# Minibinder variants against an Actinomycetes NAD(P)-dependent dehydrogenase

The target is an NAD(P)-dependent dehydrogenase of the short-subunit alcohol dehydrogenase family, from Actinomycetes.

Target sequence: MGDGGRIISISSGVGTRTGFAGMAYYAATKSALEGLSKGAARDLAHRGITVNVIQPGFINTEMNPEDSPYAEMFLATTAIDRFGRPEETAAGVVFLASPEASYVTGAILPIDGGYGA

Starting binder sequence: MENRLVEVEIDAVRNVVRVRIDGLEAVVPVASGFDNLVLMVDDDGVSVLDHDTGELITKPMEQFRPPQ

Predicted complex (target, then binder):
């Protein structure tokens, strides 16, 4: 990776693989992601590389559709009463990859409809 | 990353991430889903790391093609 790059992690603390894991698990993974992002951001800043994390919530996909019988259970934890769309996560990636995001590094960006709030 | 237009699509139907840089596209397969990935984008292309499998796929700019 050359100078001026972007490192963008997509890392959910809640995906369907983990189910509705307890708040302790979520808090621990969030803290680890913050530390990793900040450490890597400091290590790579001299190369003009930014390092950031996007934390998506529940995303409406064919494998996890919003109209499934399980959707009510997932939505009980979000402030916005719907799943996110894949393009809403992708919009965050596009922003963090852009030249305009050059001062954003070491950050966590939830795109989760208020789940982590 | 001066004046590069970067577009990203998460294609959950085909299990790929599509990355476009200045209108040229690379398609990166993703084995484990989209909630544990690292994307590394620079002037030379894109790399995608799947944290669940440890698989790293690199698409240098010379492999980017016009979209179909």
């Amino acid at each position: 990776m050359g100078d001026g790059g972007r490192i963008i992690s997509i890392s959910s603390g809640v995906g369907t693989r983990t189910g509705f894991a307890g708040m302790a698990y979520y808090a621990a993974t969030k803290s680890a992601l913050e530390g990793l992002s900040k450490g890597a951001a400091r290590d790579l800043a001299h190369r003009g590389i930014t390092v950031n994390v996007i934390q998506p919530g529940f995303i409406n996909t064919e494998m996890n559709p919003e109209d499934s019988p399980y959707a009510e259970m997932f939505l009980a934890t979000t402030a916005i009463d719907r799943f996110g769309r894949p393009e809403e996560t992708a919009a965050g990636v596009v922003f963090l990859a852009s030249p305009e995001a050059s001062y954003v590094t070491g950050a966590i960006l939830p795109i989760d409809g208020g789940y982590g709030a | 990353m001066e004046n590069r237009l970067v577009e990203v699509e998460i294609d959950a139907v085909r299990n790929v991430v599509r990355v476009r840089i200045d209108g040229l596209e690379a398609v990166v397969p993703v084995a484990s889903g989209f909630d544990n990935l690292v994307l590394m984008v620079d002037d030379d292309g894109v790399s995608v790391l799947d944290h669940d499998t440890g698989e790293l796929i690199t698409k240098p700019m010379e492999q980017f093609r016009p979209p179909q």

Every structure and every effect on binding described here is computed, not measured.

## p.Val41Ile

In the starting binder, which is the first baseline, Val41 sits in strand 4 and forms a backbone-to-backbone hydrogen bond with target Arg6. Mutation to isoleucine is predicted to improve binding. Ile41 makes the same bond, so the contacts do not explain the gain; its extra carbon may fill space better while preserving the β-branching that suits a strand. This variant becomes the baseline.

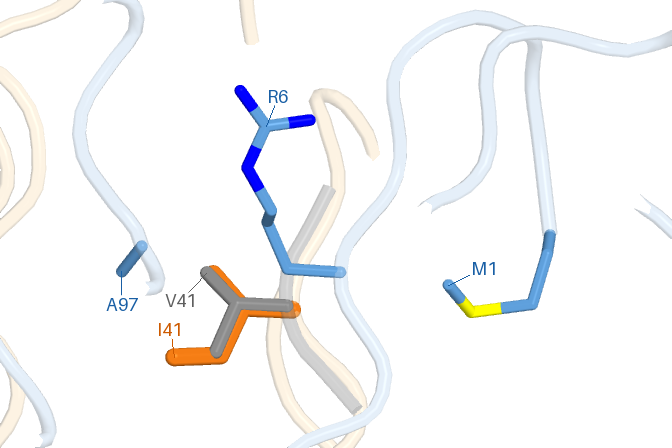
The p.Val41Ile site, with the old side chain in gray, the new one in orange, and target Met1, Arg6 and Ala97 in blue. Only one of the repeated predictions is pictured each time, with dashes for its possible hydrogen bonds; the text goes by what most predictions agree on, which may be fewer bonds.

## p.Asp42Ser

Binder Asp42, in strand 4, rests against target Met1 and hydrogen-bonds to the backbone of target Gly2. Serine here is predicted to be neutral. It loses the bond and only grazes target Met1 and Gly5, which suggests that the aspartate's contacts contribute little overall. The baseline keeps Asp42.

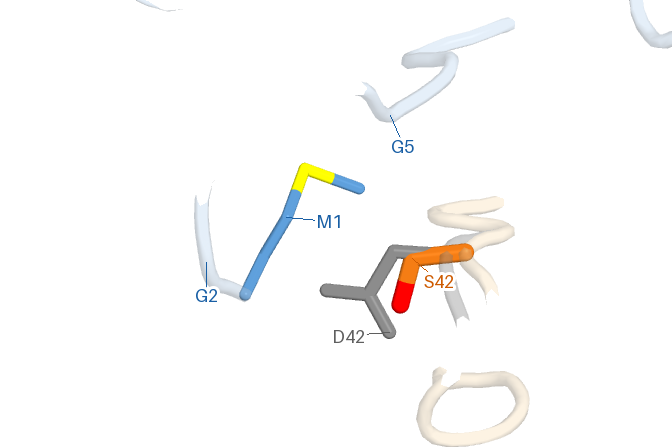
Close-up of p.Asp42Ser with target Met1, Gly2 and Gly5.

## p.Arg4Glu

This mutation reverses the charge of binder Arg4, a loop residue in faint contact with target Pro99. Computed binding stays about the same. Glu4 is just as loosely associated with Pro99, so charge seems to matter little here. The baseline is unchanged.

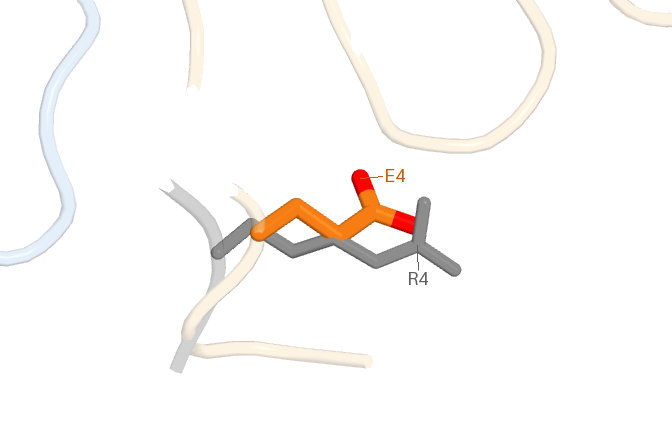
The p.Arg4Glu site, with no target residue near enough to draw.

## p.Val8Arg

Arginine replaces binder Val8, which lies in strand 1 against target helix residues Val93 and Val94. The calculation disfavors the variant, and it is set aside. Arg8 only skims the two valines, and binder Ile10 loses contact with target Pro86. A long, charged side chain is probably a poor match for this nonpolar surface.

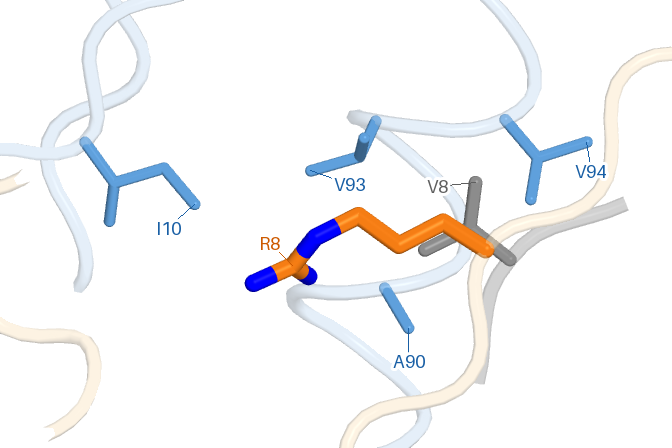
View of p.Val8Arg with target Ile10, Ala90, Val93 and Val94.

## p.Ile41Gln

Binder Ile41, whose backbone pairs with that of target Arg6, becomes glutamine. This is predicted to be deleterious, so Ile41 stays. The backbone bond survives, which points to the side chain: glutamine is polar and lacks β-branching, and may support the strand and its packing less well.

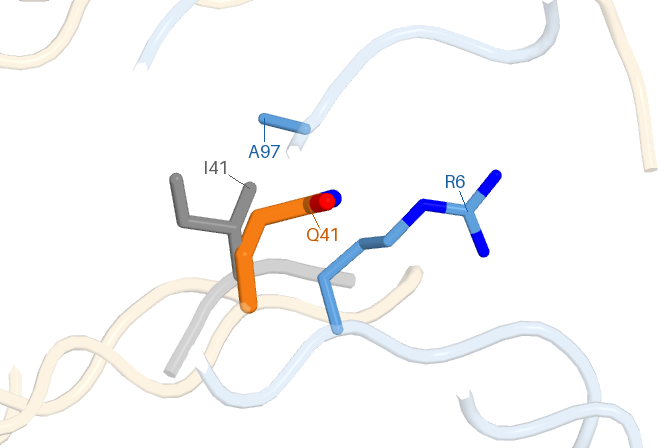
Close-up of p.Ile41Gln with target Arg6 and Ala97.

## p.Ile41Trp

The same binder isoleucine, backbone-bonded to target Arg6, is changed to tryptophan. Computed binding goes down sharply, and the mutation is dropped. Trp41 keeps the bond and adds contacts with target Arg6, Ile8 and Ala97, but binder Val6 loses its own contact with Ala97. The large ring probably crowds a space better suited to a compact aliphatic residue.

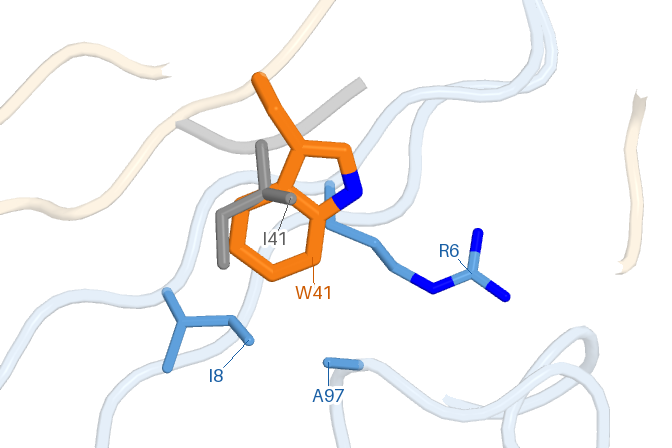
The p.Ile41Trp site beside target Arg6, Ile8 and Ala97.

## p.Val8Asn

Asparagine takes the place of binder Val8 against target Val93 and Val94. The mutation is predicted to impair binding and is not kept. Asn8 retains only the Val93 contact, while binder Ile10 loses its packing with target Thr89, as does binder Asp35 with target Ser12. Together with the arginine variant, this suggests that position 8 needs a nonpolar side chain to seat the binder on the helix.

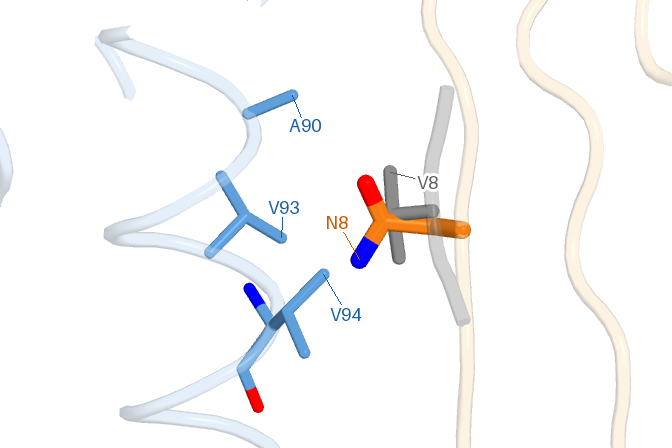
View of p.Val8Asn with target Ala90, Val93 and Val94.

## p.Asn36Trp

Binder Asn36, in strand 4, makes only light contact with target Ile10, Ser11 and Ser12 in the baseline. Tryptophan at this position is predicted to be harmful. It reaches target Leu33 and Leu36, but binder Ile10 comes away from target Pro86. Accommodating the indole may shift the binder at a cost that outweighs the new hydrophobic contacts. Asn36 remains.

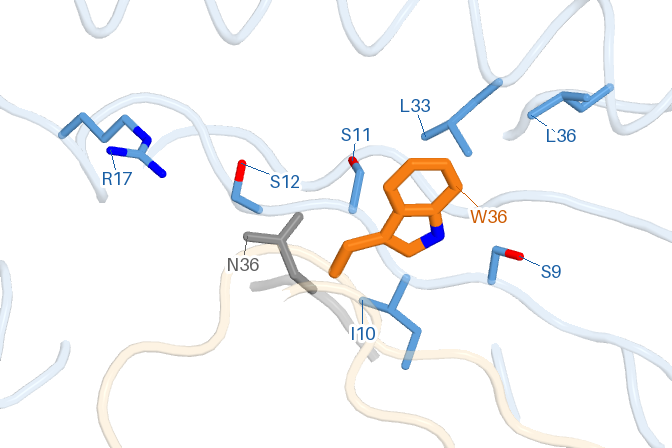
Close-up of p.Asn36Trp with target residues including Ile10, Ser11, Ser12, Leu33 and Leu36.

## p.Val38Thr

Binder Val38, in strand 4, brushes target Ile7, Ile8 and Ser9. Its replacement by threonine is favored by the calculation. Thr38 sits against Ser9 and hydrogen-bonds to it. Threonine has nearly the shape of valine, so it likely gives the serine a polar partner without disturbing the strand. The mutation joins p.Val41Ile in the baseline.

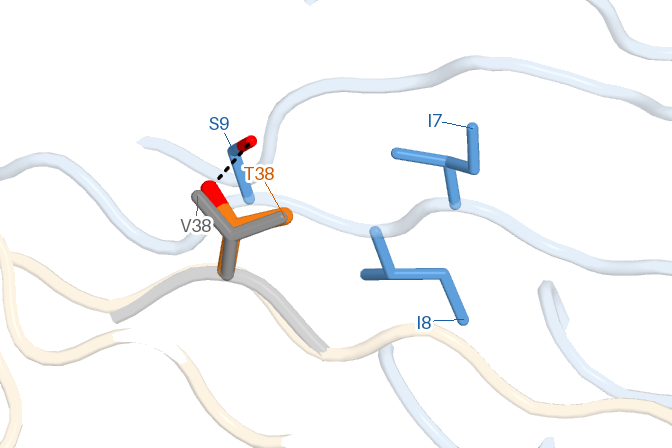
The p.Val38Thr site beside target Ile7, Ile8 and Ser9.

## p.Arg4Ile

Binder Arg4, in its loop at the fringe of target Pro99, becomes isoleucine. The change is predicted to be harmless but brings no gain, so it is not adopted. Ile4 also makes only marginal contact with Pro99. Positive, negative and nonpolar residues fare alike, as expected of a peripheral position.

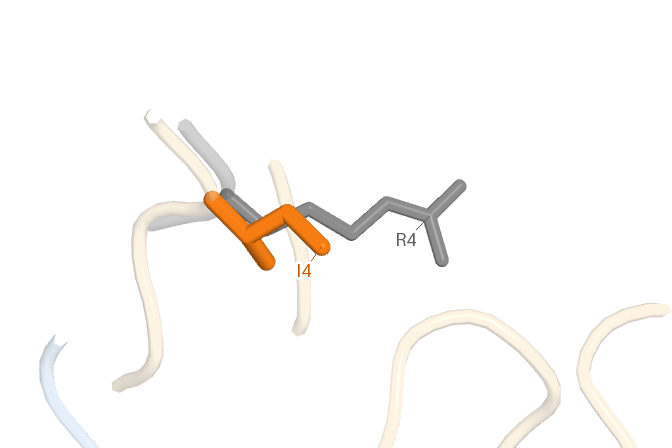
View of p.Arg4Ile, with no target residue within drawing distance.

## p.Asn3Trp

Tryptophan replaces binder Asn3, another loop residue that just reaches target Pro99. Computed binding goes down, and the baseline keeps asparagine. Trp3 lies more fully against the proline, so the contacts do not account for the loss. A bulky ring may simply be awkward in this loop.

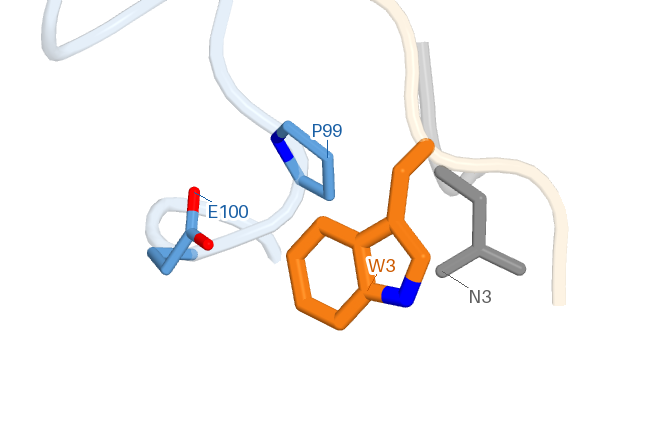
Close-up of p.Asn3Trp with target Pro99 and Glu100.

## p.Ile57Val

Binder Ile57, in strand 6, has no consistent contact with the target. Shortening it to valine is predicted to be neutral. Val57 likewise finds no lasting partner on the target, and the fold presumably tolerates the loss of one carbon. The baseline stays as it is.

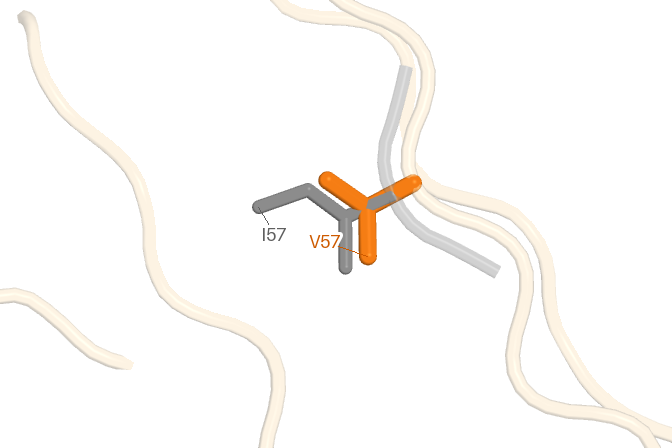
The p.Ile57Val site, with no target residue close enough to show.

## p.Leu39Ile

Binder Leu39, in strand 4, shares a backbone hydrogen bond with target Ile8. Swapping it for its isomer isoleucine is predicted to impair binding, so leucine is retained. The bond persists, but binder Val6 loses target Ala97 and binder Ile10 loses target Thr89. In this baseline, moving the side-chain branch toward the backbone may alter how strand 1 meets the target helix.

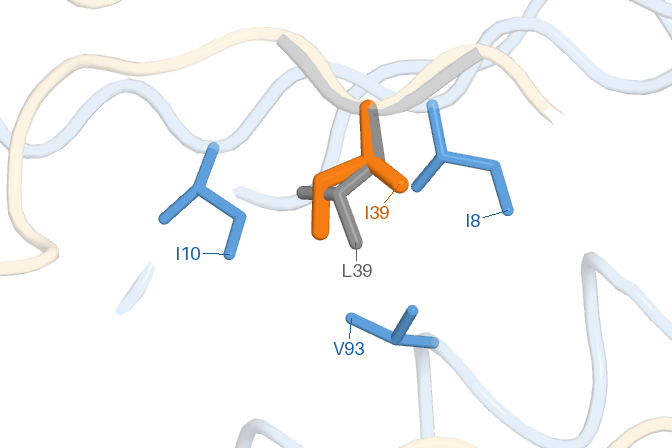
View of p.Leu39Ile with target Ile8, Ile10 and Val93.

## p.Thr38Asn

Binder Thr38, which touches and hydrogen-bonds to target Ser9, becomes asparagine. The calculation strongly disfavors this variant, and Thr38 stays. Asn38 keeps both interactions, and binder Leu39 even gains contact with target Ile10, so the contacts leave the drop unexplained. Valine and threonine are both β-branched and both do better, suggesting that the hydrogen bond helps only when the residue also suits a strand.

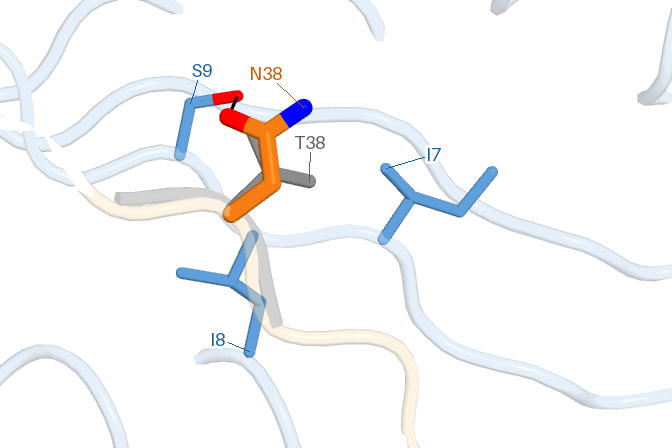
Close-up of p.Thr38Asn with target Ile7, Ile8 and Ser9.

## p.Ala12Pro

Binder Ala12 lies in a loop against target Thr61 and Pro86. With proline in its place, computed binding is essentially unchanged. Pro12 keeps the Pro86 contact and gives up Thr61, so the latter may be dispensable, or a stiffer loop may compensate. The mutation is not carried forward.

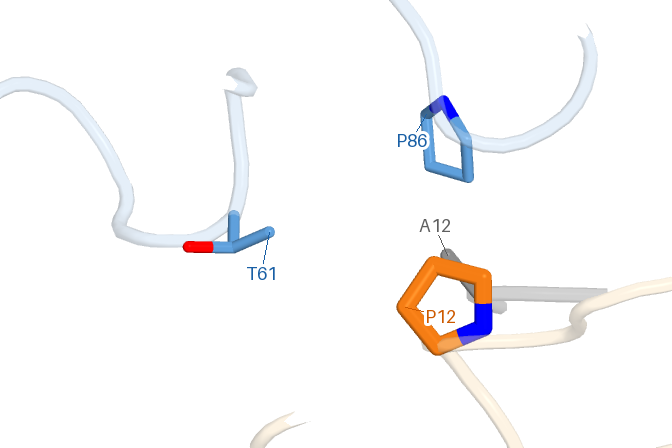
The p.Ala12Pro site beside target Thr61 and Pro86.

## p.Ile10Phe

Phenylalanine replaces binder Ile10, a strand 1 residue resting on target helix residues Pro86, Thr89 and Ala90. The mutation is predicted to be beneficial and enters the baseline. Phe10 keeps those contacts and also reaches the target's own Ile10, while binder Phe34 gains contact with target Pro86. The ring appears to fill a nonpolar space between the target's helix and strand.

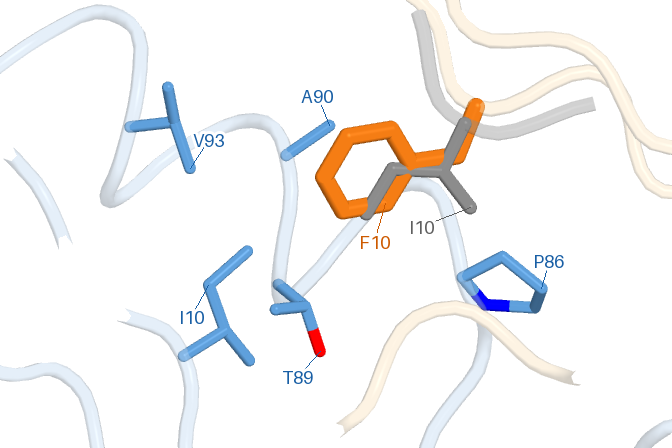
View of p.Ile10Phe with target Ile10, Pro86, Thr89, Ala90 and Val93.

## p.Asn36Tyr

Binder Asn36, now only grazing target Ile10, becomes tyrosine. The calculation neither favors nor disfavors the change, and asparagine stays. Tyr36 hydrogen-bonds to target Thr29, and binder Asp42 regains contact with target Met1, with no net benefit. Tyrosine may be easier to accommodate than tryptophan, though the two are compared with different baselines.

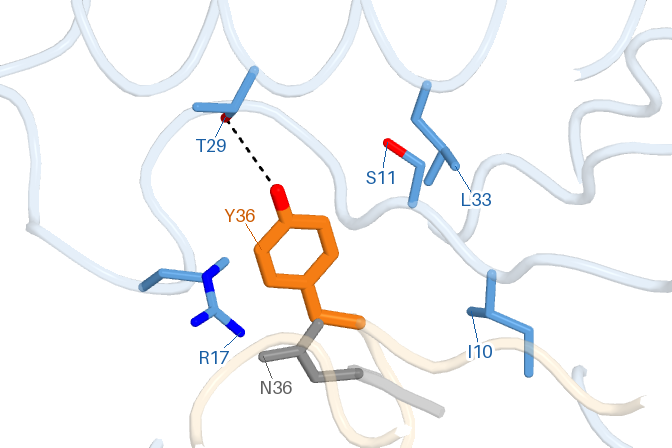
Close-up of p.Asn36Tyr with target Ile10, Ser11, Arg17, Thr29 and Leu33.

## p.Leu39Ile with Phe10 present

Binder Leu39, still backbone-bonded to target Ile8, is again changed to isoleucine, in a baseline that now includes p.Ile10Phe. This time the mutation is predicted to be neutral, and it is not adopted. The bond holds, binder Asp42 picks up target Met1, and the strand 1 contacts survive. Binder Phe10 may anchor that strand well enough to absorb the change, an example of how a mutation's effect can depend on its background.

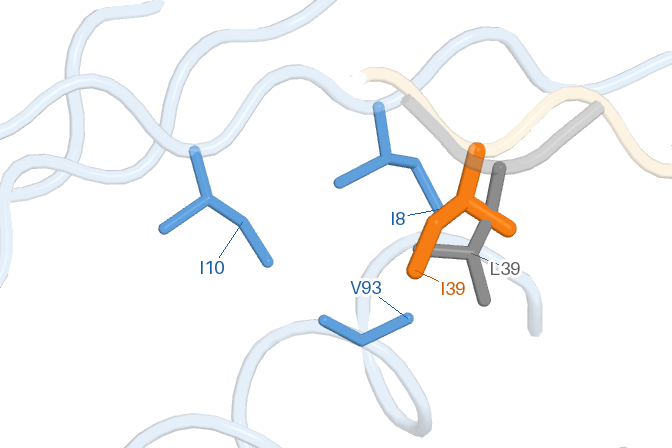
The p.Leu39Ile site beside target Ile8, Ile10 and Val93.

## p.Leu39Lys

Lysine replaces binder Leu39, the backbone partner of target Ile8. This is predicted to be severely deleterious, and leucine stays. The variant cannot be placed reliably on the target, so its contacts are unknown. A plausible cause is the cost of burying a charge in nonpolar surroundings at the middle of the strand pairing.

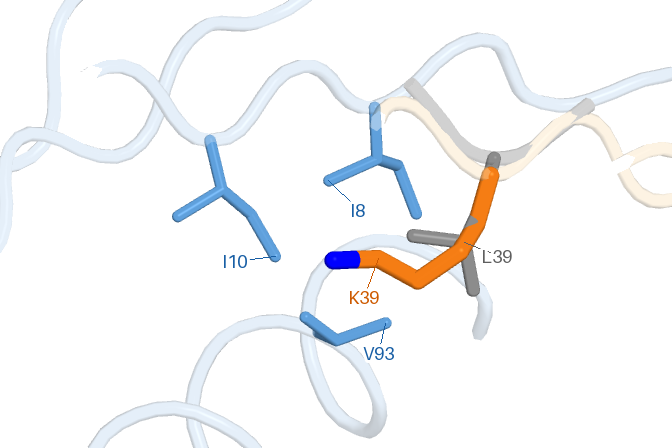
The p.Leu39Lys variant laid onto the baseline's pose, with target Ile8, Ile10 and Val93.

## p.Ile10Phe, p.Val38Thr and p.Val41Ile together

The best design carries these three mutations. Its computed binding is far better than that of the starting binder, and its interface is modelled with confidence.

Final binder sequence: MENRLVEVEFDAVRNVVRVRIDGLEAVVPVASGFDNLTLMIDDDGVSVLDHDTGELITKPMEQFRPPQ

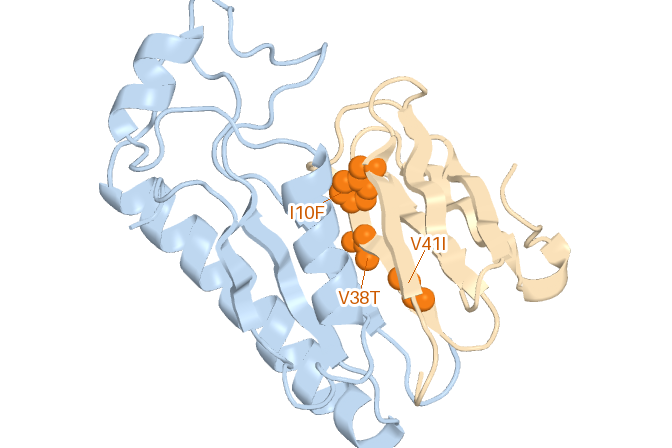
The whole final complex, with the target in pale blue, the binder in pale orange and the side chains that differ from the start as orange spheres.

## What the predictions favor

The predictions favor a binder that pairs one strand with the target's strand and covers the neighboring helix with nonpolar side chains. Binder Asp35, Leu37, Leu39 and Ile41 form backbone hydrogen bonds with target Ser12, Ile10, Ile8 and Arg6, respectively, and binder Met40 lies against target Met1 and Ile7.

Side chains along this pairing matter even when the backbone bonds stay intact. Binder position 41 does best with isoleucine, ahead of valine, polar glutamine and bulky tryptophan. Position 38 favors threonine, which combines β-branching with a hydrogen bond to target Ser9. Position 39 favors leucine, with isoleucine tolerated only in the baseline containing Phe10.

On the helix, binder Val6 covers target Ala97, and binder Val8 supplies a small nonpolar partner for target Val93 and Val94. Binder position 10 rewards phenylalanine, which spans target Ile10, Pro86, Thr89 and Ala90, with binder Phe34 also meeting Pro86. The mutations tried at binder positions 4, 12, 42 and 57 make little predicted difference.

The calculations argue against charged or polar residues at binder position 8, glutamine at 41, asparagine at 38 and lysine at 39. They also disfavor tryptophan at 3, 36 and 41, where it adds contacts yet lowers computed binding.